# Side chains at the interface of a minibinder and a SigE sigma factor

The target is a SigE family RNA polymerase sigma factor from Actinomycetes.

Target sequence: MRGSAHRTEEIEEFMRTVSPSLFRAALLVCGDHHLAEDLVQTTLGKVFVSWRRVRKADHPPAYVRAMLMRTYLSYVRLHRTYEKPVGELPEQVSGARDPALRLTLMNALAQLPPRDRAVVVLRYWEDRSVAQTAAELGLSEGNVRIRSMRALKILRGTLAGQHDILTGK

Starting minibinder sequence: HLEFVVKFFLSDDNDDDLNPLIVKMTFFLYDKYMKNPNPSEELLERLRKKLKKGYKRFGKDDPEIKEEYKKYLQ

Predicted structure:
């Protein structure tokens, strides 16, 4: 049977297909390019090990992005234990369509506690429901709603406070 | 990133945190999102509704809001 070689090709194609979206989500929660790359690599390693479970999911790319968020939260817990230095802001790469908006968004996200940040990204970047987000992060639906409401208030306020910079005034 | 910002900016239709800065930011987002290559009509309509609410509450007292809203009257 050629199932083993075929399965390896299937896994590799899947990982290649999801990597760009996985990295964008990782960058939103990490705020640091190198950490986001490490997070994606760690998550893709988990996809490889758990391919049967990933393949059988109703929506495998969404399942993997949930794995990313759980991996991020585990990393942050470990990072607090080791007293890691404050990370640097992401270096801006030429070609961004709205560098000021992107920078303001990334700075606003960085103000959120890690779990609140993961909630907002799943809810509004990944379009997960309250119920899906709760299940994927191991939180109650009420907790997801409260964290989302508080985080959105901070995000909107921070963006609005930067209105003059964003409009070039 | 723009659609993400629009989505969370609109996520709570509650008027409790509506203020002139939020309204001015909503005009900025509407102008940019309308020029997006493939904008969601649902999100555009929600932005327009928020602009209308902002104009109703602050348009008399804030000249910038008054001027911005005139641009979108048809």
């Amino acid at each position: 049977m050629r199932g083993s070689a075929h399965r390896t090709e299937e896994i590799e194609e899947f990982m290649r297909t999801v990597s760009p979206s996985l990295f964008r989500a990782a960058l939103l929660v990490c705020g640091d390019h190198h950490l986001a790359e490490d997070l994606v690599q760690t998550t893709l390693g988990k996809v490889f090990v758990s391919w049967r479970r990933v393949r059988k999911a109703d929506h495998p790319p969404a399942y993997v992005r949930a794995m990313l968020m759980r991996t991020y939260l585990s990393y942050v817990r470990l990072h607090r234990t080791y007293e890691k230095p404050v990370g640097e802001l992401p270096e801006q790469v030429s070609g961004a369509r709205d560098p000021a908006l992107r920078l303001t968004l990334m700075n606003a996200l960085a103000q959120l506690p890690p779990r609140d940040r993961a909630v907002v990204v799943l809810r509004y970047w990944e379009d997960r429901s309250v119920a899906q987000t709760a299940a994927e992060l191991g939180l109650s639906e009420g907790n997801v709603r409260i964290r989302s409401m508080r985080a959105l208030k901070i995000l909107r306020g921070t963006l609005a406070g930067q209105h003059d910079i964003l409009t070039g005034k | 990133h723009l659609e993400f910002v629009v989505k969370f900016f609109l996520s709570d239709d509650n008027d409790d945190d509506l203020n002139p800065l939020i309204v001015k930011m909503t005009f900025f987002l509407y102008d940019k999102y309308m020029k997006n290559p493939n904008p969601s009509e649902e999100l555009l309509e929600r932005l327009r509704k928020k602009l209308k609410k902002g104009y109703k509450r602050f348009g008399k007292d804030d000249p910038e809001i008054k001027e911005e809203y005139k641009k979108y009257l048809q």

All structures and effects described here come from computational prediction, and real binding may differ.

## Hydrophobic contacts on helices 1 and 2

The first mutant changes F to K at position 28, in binder helix 2, where the phenylalanine rests against the target's L166 and T167. It ranks far lower than the starting design, which remains the parent sequence. The mutant cannot be placed reliably on the target, so its contacts are unknown. A flexible, charged lysine is probably a poor replacement for a broad nonpolar ring.

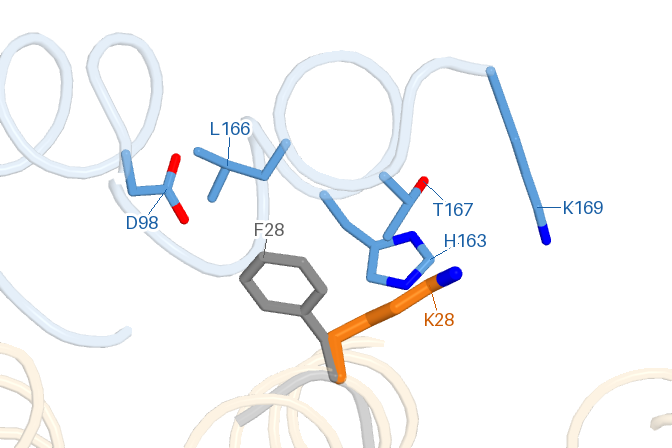
F to K at position 28, overlaid on the parent pose near target H163, L166 and T167, with the old side chain gray, the new one orange and target residues blue. The close-ups each come from a single predicted structure, whose polar contacts are dashed; the description keeps to bonds found in a majority of the models.

In helix 1, binder L2 touches target L101. Substituting L to F at position 2 is predicted to be strongly deleterious. No dependable complex emerges, but since both residues are hydrophobic, the ring's size or shape is the likelier problem.

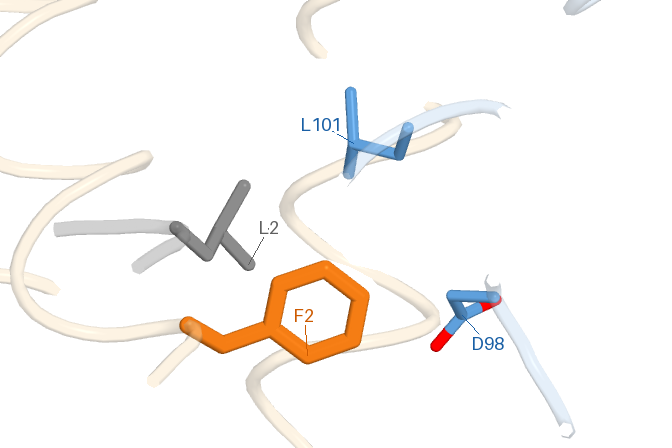
L to F at position 2, beside target D98 and L101.

The next mutant pairs L to Y at position 21 with F to L at position 28, both in helix 2. Binder L21 only grazes target A160, while F28 lies on target L166 and T167. This mutant is expected to be a much weaker binder. Its placement is uncertain, and the effects of the two substitutions cannot be separated.

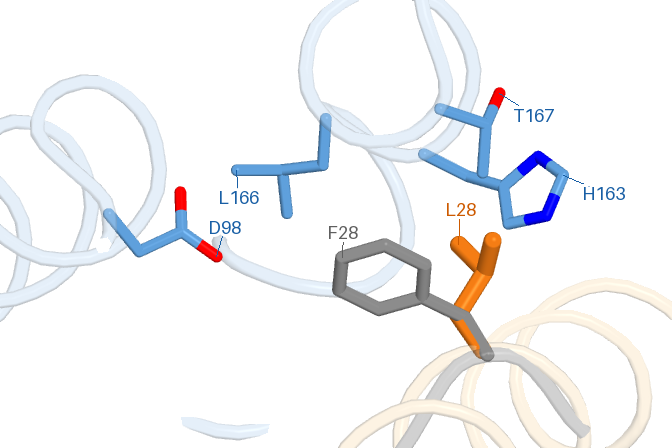
F to L at position 28, overlaid on the parent pose near target H163, L166 and T167.

Back in helix 1, F to I at position 8 replaces a ring that touches target L105, Y124, L152, L155 and L159, on a residue whose backbone hydrogen-bonds to target R156. The mutant ranks far higher and becomes the parent sequence. I8 keeps L152, L155 and the hydrogen bond. Binder F9 now reaches target L159 and binder S11 reaches L152, while binder I22 and M25 lose target A160 and L159, respectively. The smaller side chain may let the helix settle more comfortably, a reminder that touching more of the target need not mean fitting it better.

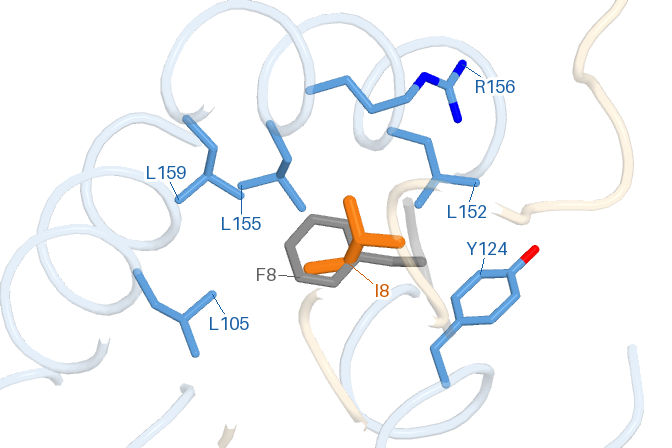
F to I at position 8, among target L105, Y124, L152, L155, R156 and L159.

Another mutant combines V to F at position 5 with I to A at position 8. In the parent sequence, V5 sits against target L101 and L105, and I8 against target L152 and L155. The pair is predicted to be highly deleterious, and no trustworthy bound arrangement is found. Phenylalanine might crowd one group of leucines, or alanine might leave a gap at the other.

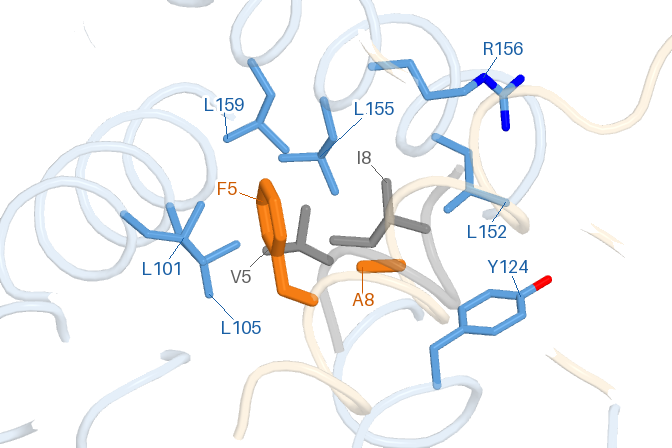
V to F at position 5 and I to A at position 8, overlaid on the parent pose near target L101, L105, L152 and L155.

## Helix 1 and its flanking loops

F to V at position 4 comes together with D to W at position 16. Binder F4 nestles among target L28, L105, V120, Y124 and W125, whereas the loop residue D16 hardly reaches target K153. The mutant ranks lower. V4 retains only W125, W16 leans on K153, and binder D12 picks up target R156. Valine plausibly underfills the hydrophobic pocket, although the tryptophan may share the blame.

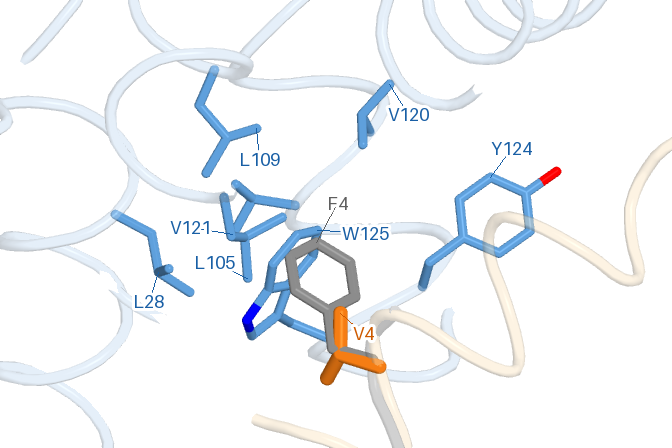
F to V at position 4, with target L28, L105, V120, Y124 and W125.

At the binder's N terminus, the histidine contacts target R102 and L105. With H to M at position 1, the design is expected to be a stronger binder, and the substitution joins I8 in the parent sequence. M1 touches the same residues. Binder S11 gains a backbone hydrogen bond to target R156 but leaves L152, binder M25 regains target L159, and binder L2 leaves target L101. Flexible, nonpolar methionine may suit the leucine and the arginine's hydrocarbon stem better than a polar ring does.

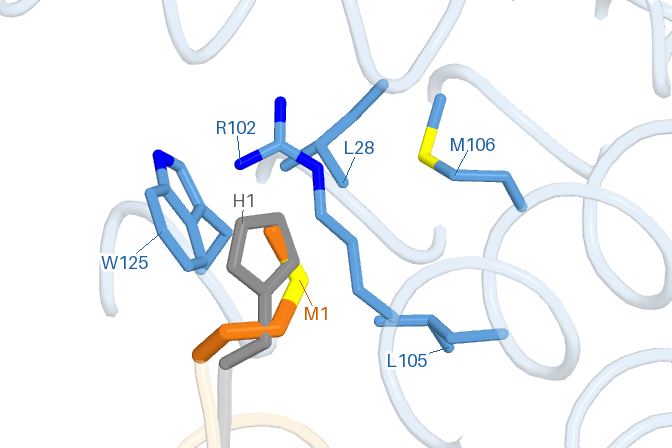
H to M at position 1, near target L28, R102 and L105.

In the loop after helix 1, S to D at position 11 alters a residue that touches target Y124 and makes that hydrogen bond to R156. The substitution is predicted to be neutral and is not kept. D11 has no lasting target contact, and binder I22 loses R156, but binder N14 and L21 gain target M149 and A160, respectively. These gains may offset the losses.

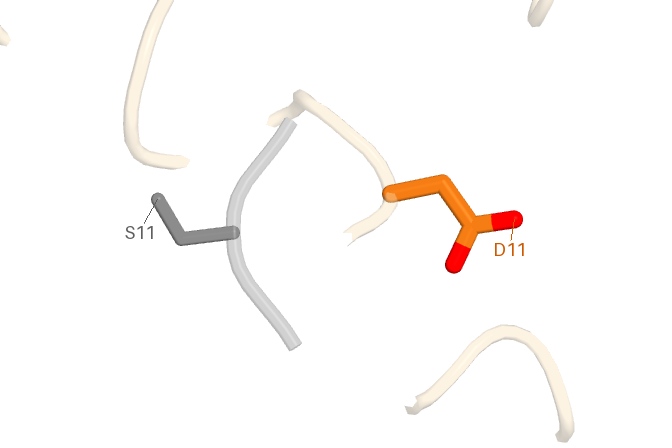
S to D at position 11, with the parent binder overlaid on the new pose and no target residue near enough to draw.

## Helix 2 and neighbouring contacts

Binder M25 lies against target L159, A160, H163 and L166. The mutant with M to Y at position 25 ranks about the same, so methionine stays. Y25 holds all of these except L166. Binder L2 gains target L101 and binder L21 gains target A160 and D164, while binder K24 loses H163 and binder F28 loses L166 and T167. The interface appears to accommodate the ring by trading contacts.

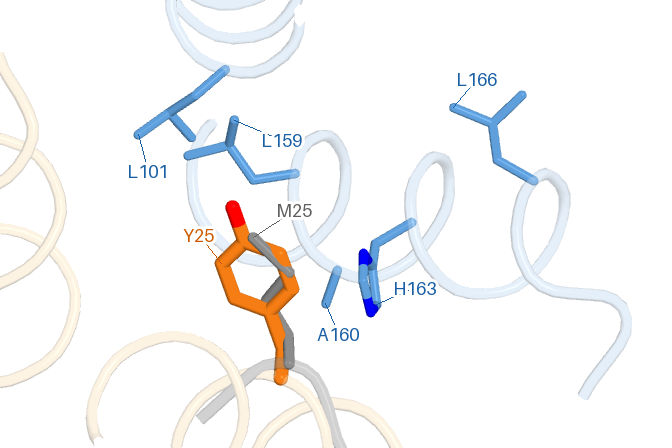
M to Y at position 25, with target L101, L159, A160, H163 and L166.

K to L at position 24 is next combined with F to L at position 28. The lysine touches target H163, and the phenylalanine target L166 and T167. The result is expected to be a far weaker binder. Yet both leucines touch H163, L24 adds a backbone hydrogen bond to it, and L28 keeps the ring's partners. Farther away, binder K32 stops packing against target D98, and binder E64 loses its salt bridge to target K169 and approaches the like-charged target D164. These electrostatic changes could explain the drop, but cannot be assigned to either substitution alone.

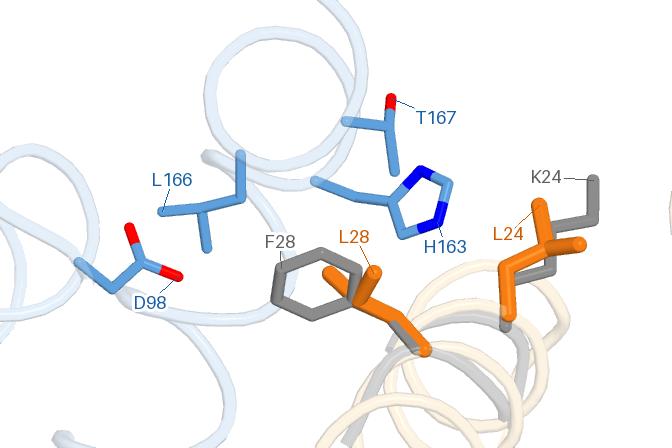
K to L at position 24 and F to L at position 28, with target D98, H163, L166 and T167.

The following mutant carries K to Y at position 7 and I to K at position 22. Binder K7 lies along target Y124 and forms a salt bridge with D127, while binder I22 contacts target R156 and A160. Together the substitutions are predicted to be severely deleterious. There is no reliable complex to inspect, but tyrosine cannot form the salt bridge, and a lysine beside R156 could be repelled.

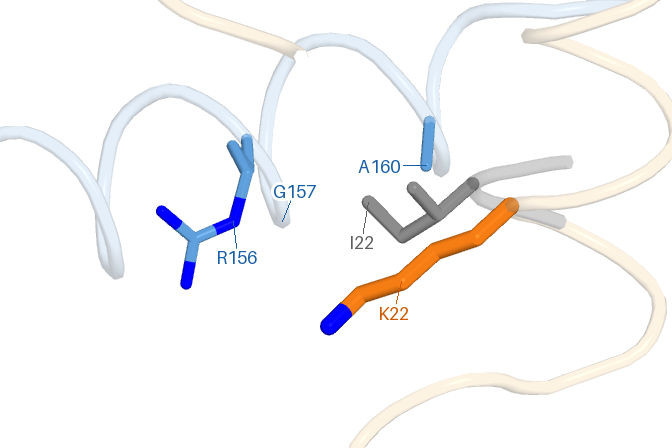
I to K at position 22, near target R156, G157 and A160.

M to W at position 25 again replaces the methionine facing target L159, A160, H163 and L166. This mutant ranks far lower. W25 keeps those partners and adds target L101, and binder K7, S11 and L21 also gain contacts. However, binder F9 loses target R156 and L159, and S11 loses its hydrogen bond to R156. Since tyrosine is tolerated, the larger double ring may exceed the available room and disturb the end of helix 1.

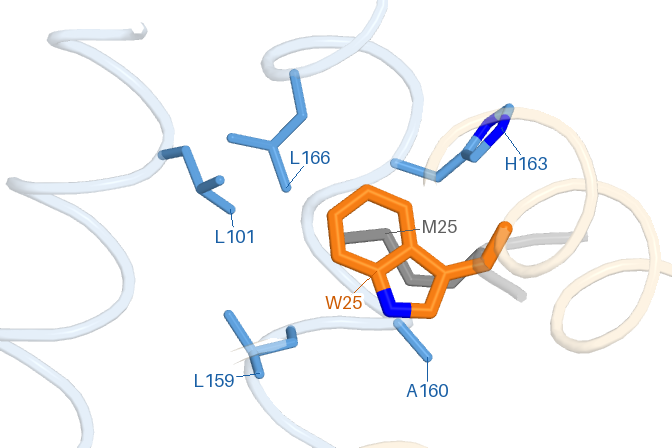
M to W at position 25, among target L101, L159, A160, H163 and L166.

L to K at position 21 is paired with E to L at position 68. Binder L21 just brushes target A160, and E68, in binder helix 4, has no persistent target contact. The pair is predicted to be beneficial, and both substitutions enter the parent sequence. Neither new residue engages the target more than the old one did, though binder D16 gains a salt bridge with target K153 and binder I22 loses target R156. Contacts at the substituted positions do not explain the gain, and neither can be credited alone.

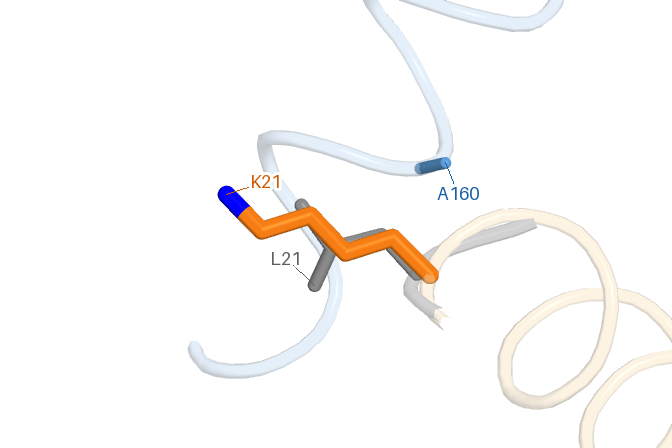
L to K at position 21, beside target A160.

## Side chains facing target residues 156 to 167

F to K at position 9 is tried with F to V at position 28. Binder F9 covers target R156 and L159, and binder F28 meets target L166 and T167. The mutant is expected to be a much weaker binder. V28 keeps the ring's partners, but K9 makes no stable contact. Although binder V5, I8 and D12 gain some packing, binder F4 loses target V120, and both the hydrogen bond from I8 to target R156 and the salt bridge from D16 to target K153 disappear. A positive charge near R156 may unsettle this region, and the smaller valine may also contribute.

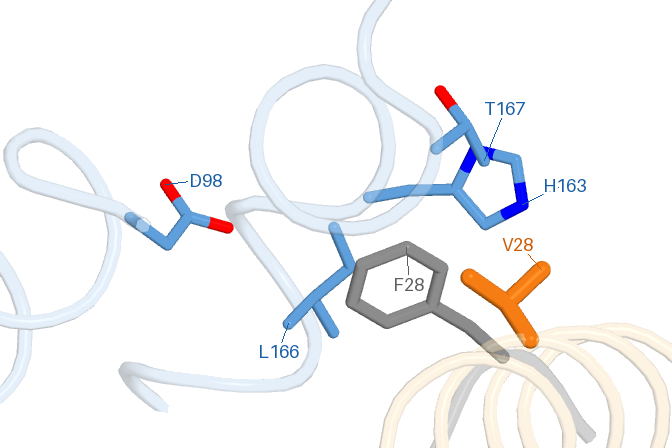
F to V at position 28, with target D98, H163, L166 and T167.

On its own, F to E at position 9 replaces the ring lying on target R156 and L159 with an acid. It ranks far lower than the parent sequence. E9 still touches R156, but forms no salt bridge and loses L159. The position seems to need nonpolar packing more than a charge complementary to the arginine.

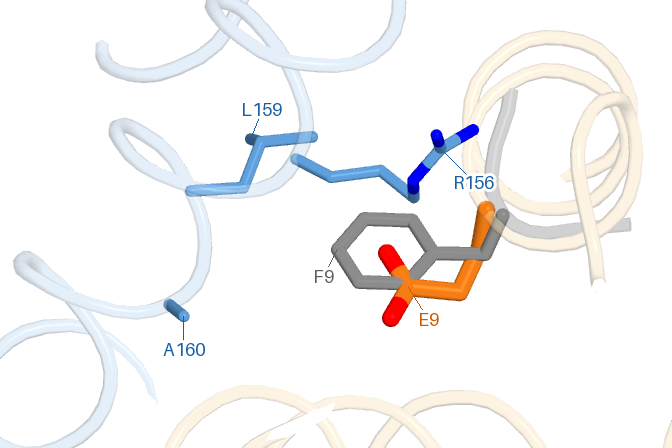
F to E at position 9, near target R156, L159 and A160.

## The whole interface

The best design ranks far higher than the start and has a confidently predicted interface. It carries H to M at position 1, F to I at position 8, L to K at position 21 and E to L at position 68.

Final sequence: MLEFVVKIFLSDDNDDDLNPKIVKMTFFLYDKYMKNPNPSEELLERLRKKLKKGYKRFGKDDPEIKELYKKYLQ

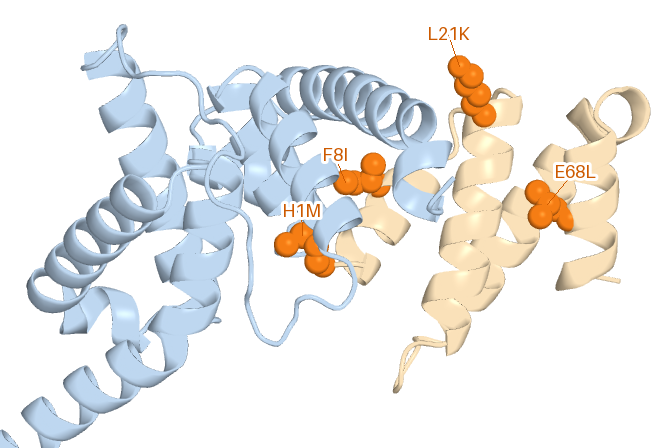
The final complex, with the target pale blue, the binder pale orange and side chains that differ from the start as orange spheres.

The predictions favor a carefully sized hydrophobic face on binder helix 1. Position 8 does best with isoleucine against target L152 and L155, and position 1 prefers methionine to histidine beside target R102 and L105. Binder F4 fills the pocket around target Y124 and W125, V5 meets target L101 and L105, and F9 covers target R156 and L159. On helix 2, position 25 accepts methionine or tyrosine. Phenylalanine is the safest choice at position 28, although only lysine is tested there alone.

Around this core, the favored design pairs binder K7, D16, D17 and K32 with target D127, K153, R156 and D98, respectively, and keeps backbone hydrogen bonds from binder I8 and S11 to R156.

Single substitutions argue against phenylalanine at binder positions 2 and 8, tryptophan at 25, glutamate at 9 and lysine at 28. Paired ones suggest, less firmly, avoiding small side chains at 4, 8 and 28, or removing the charge at 7. Overall, the predictions favor nonpolar side chains that fit without crowding their neighbours, bordered by complementary charges.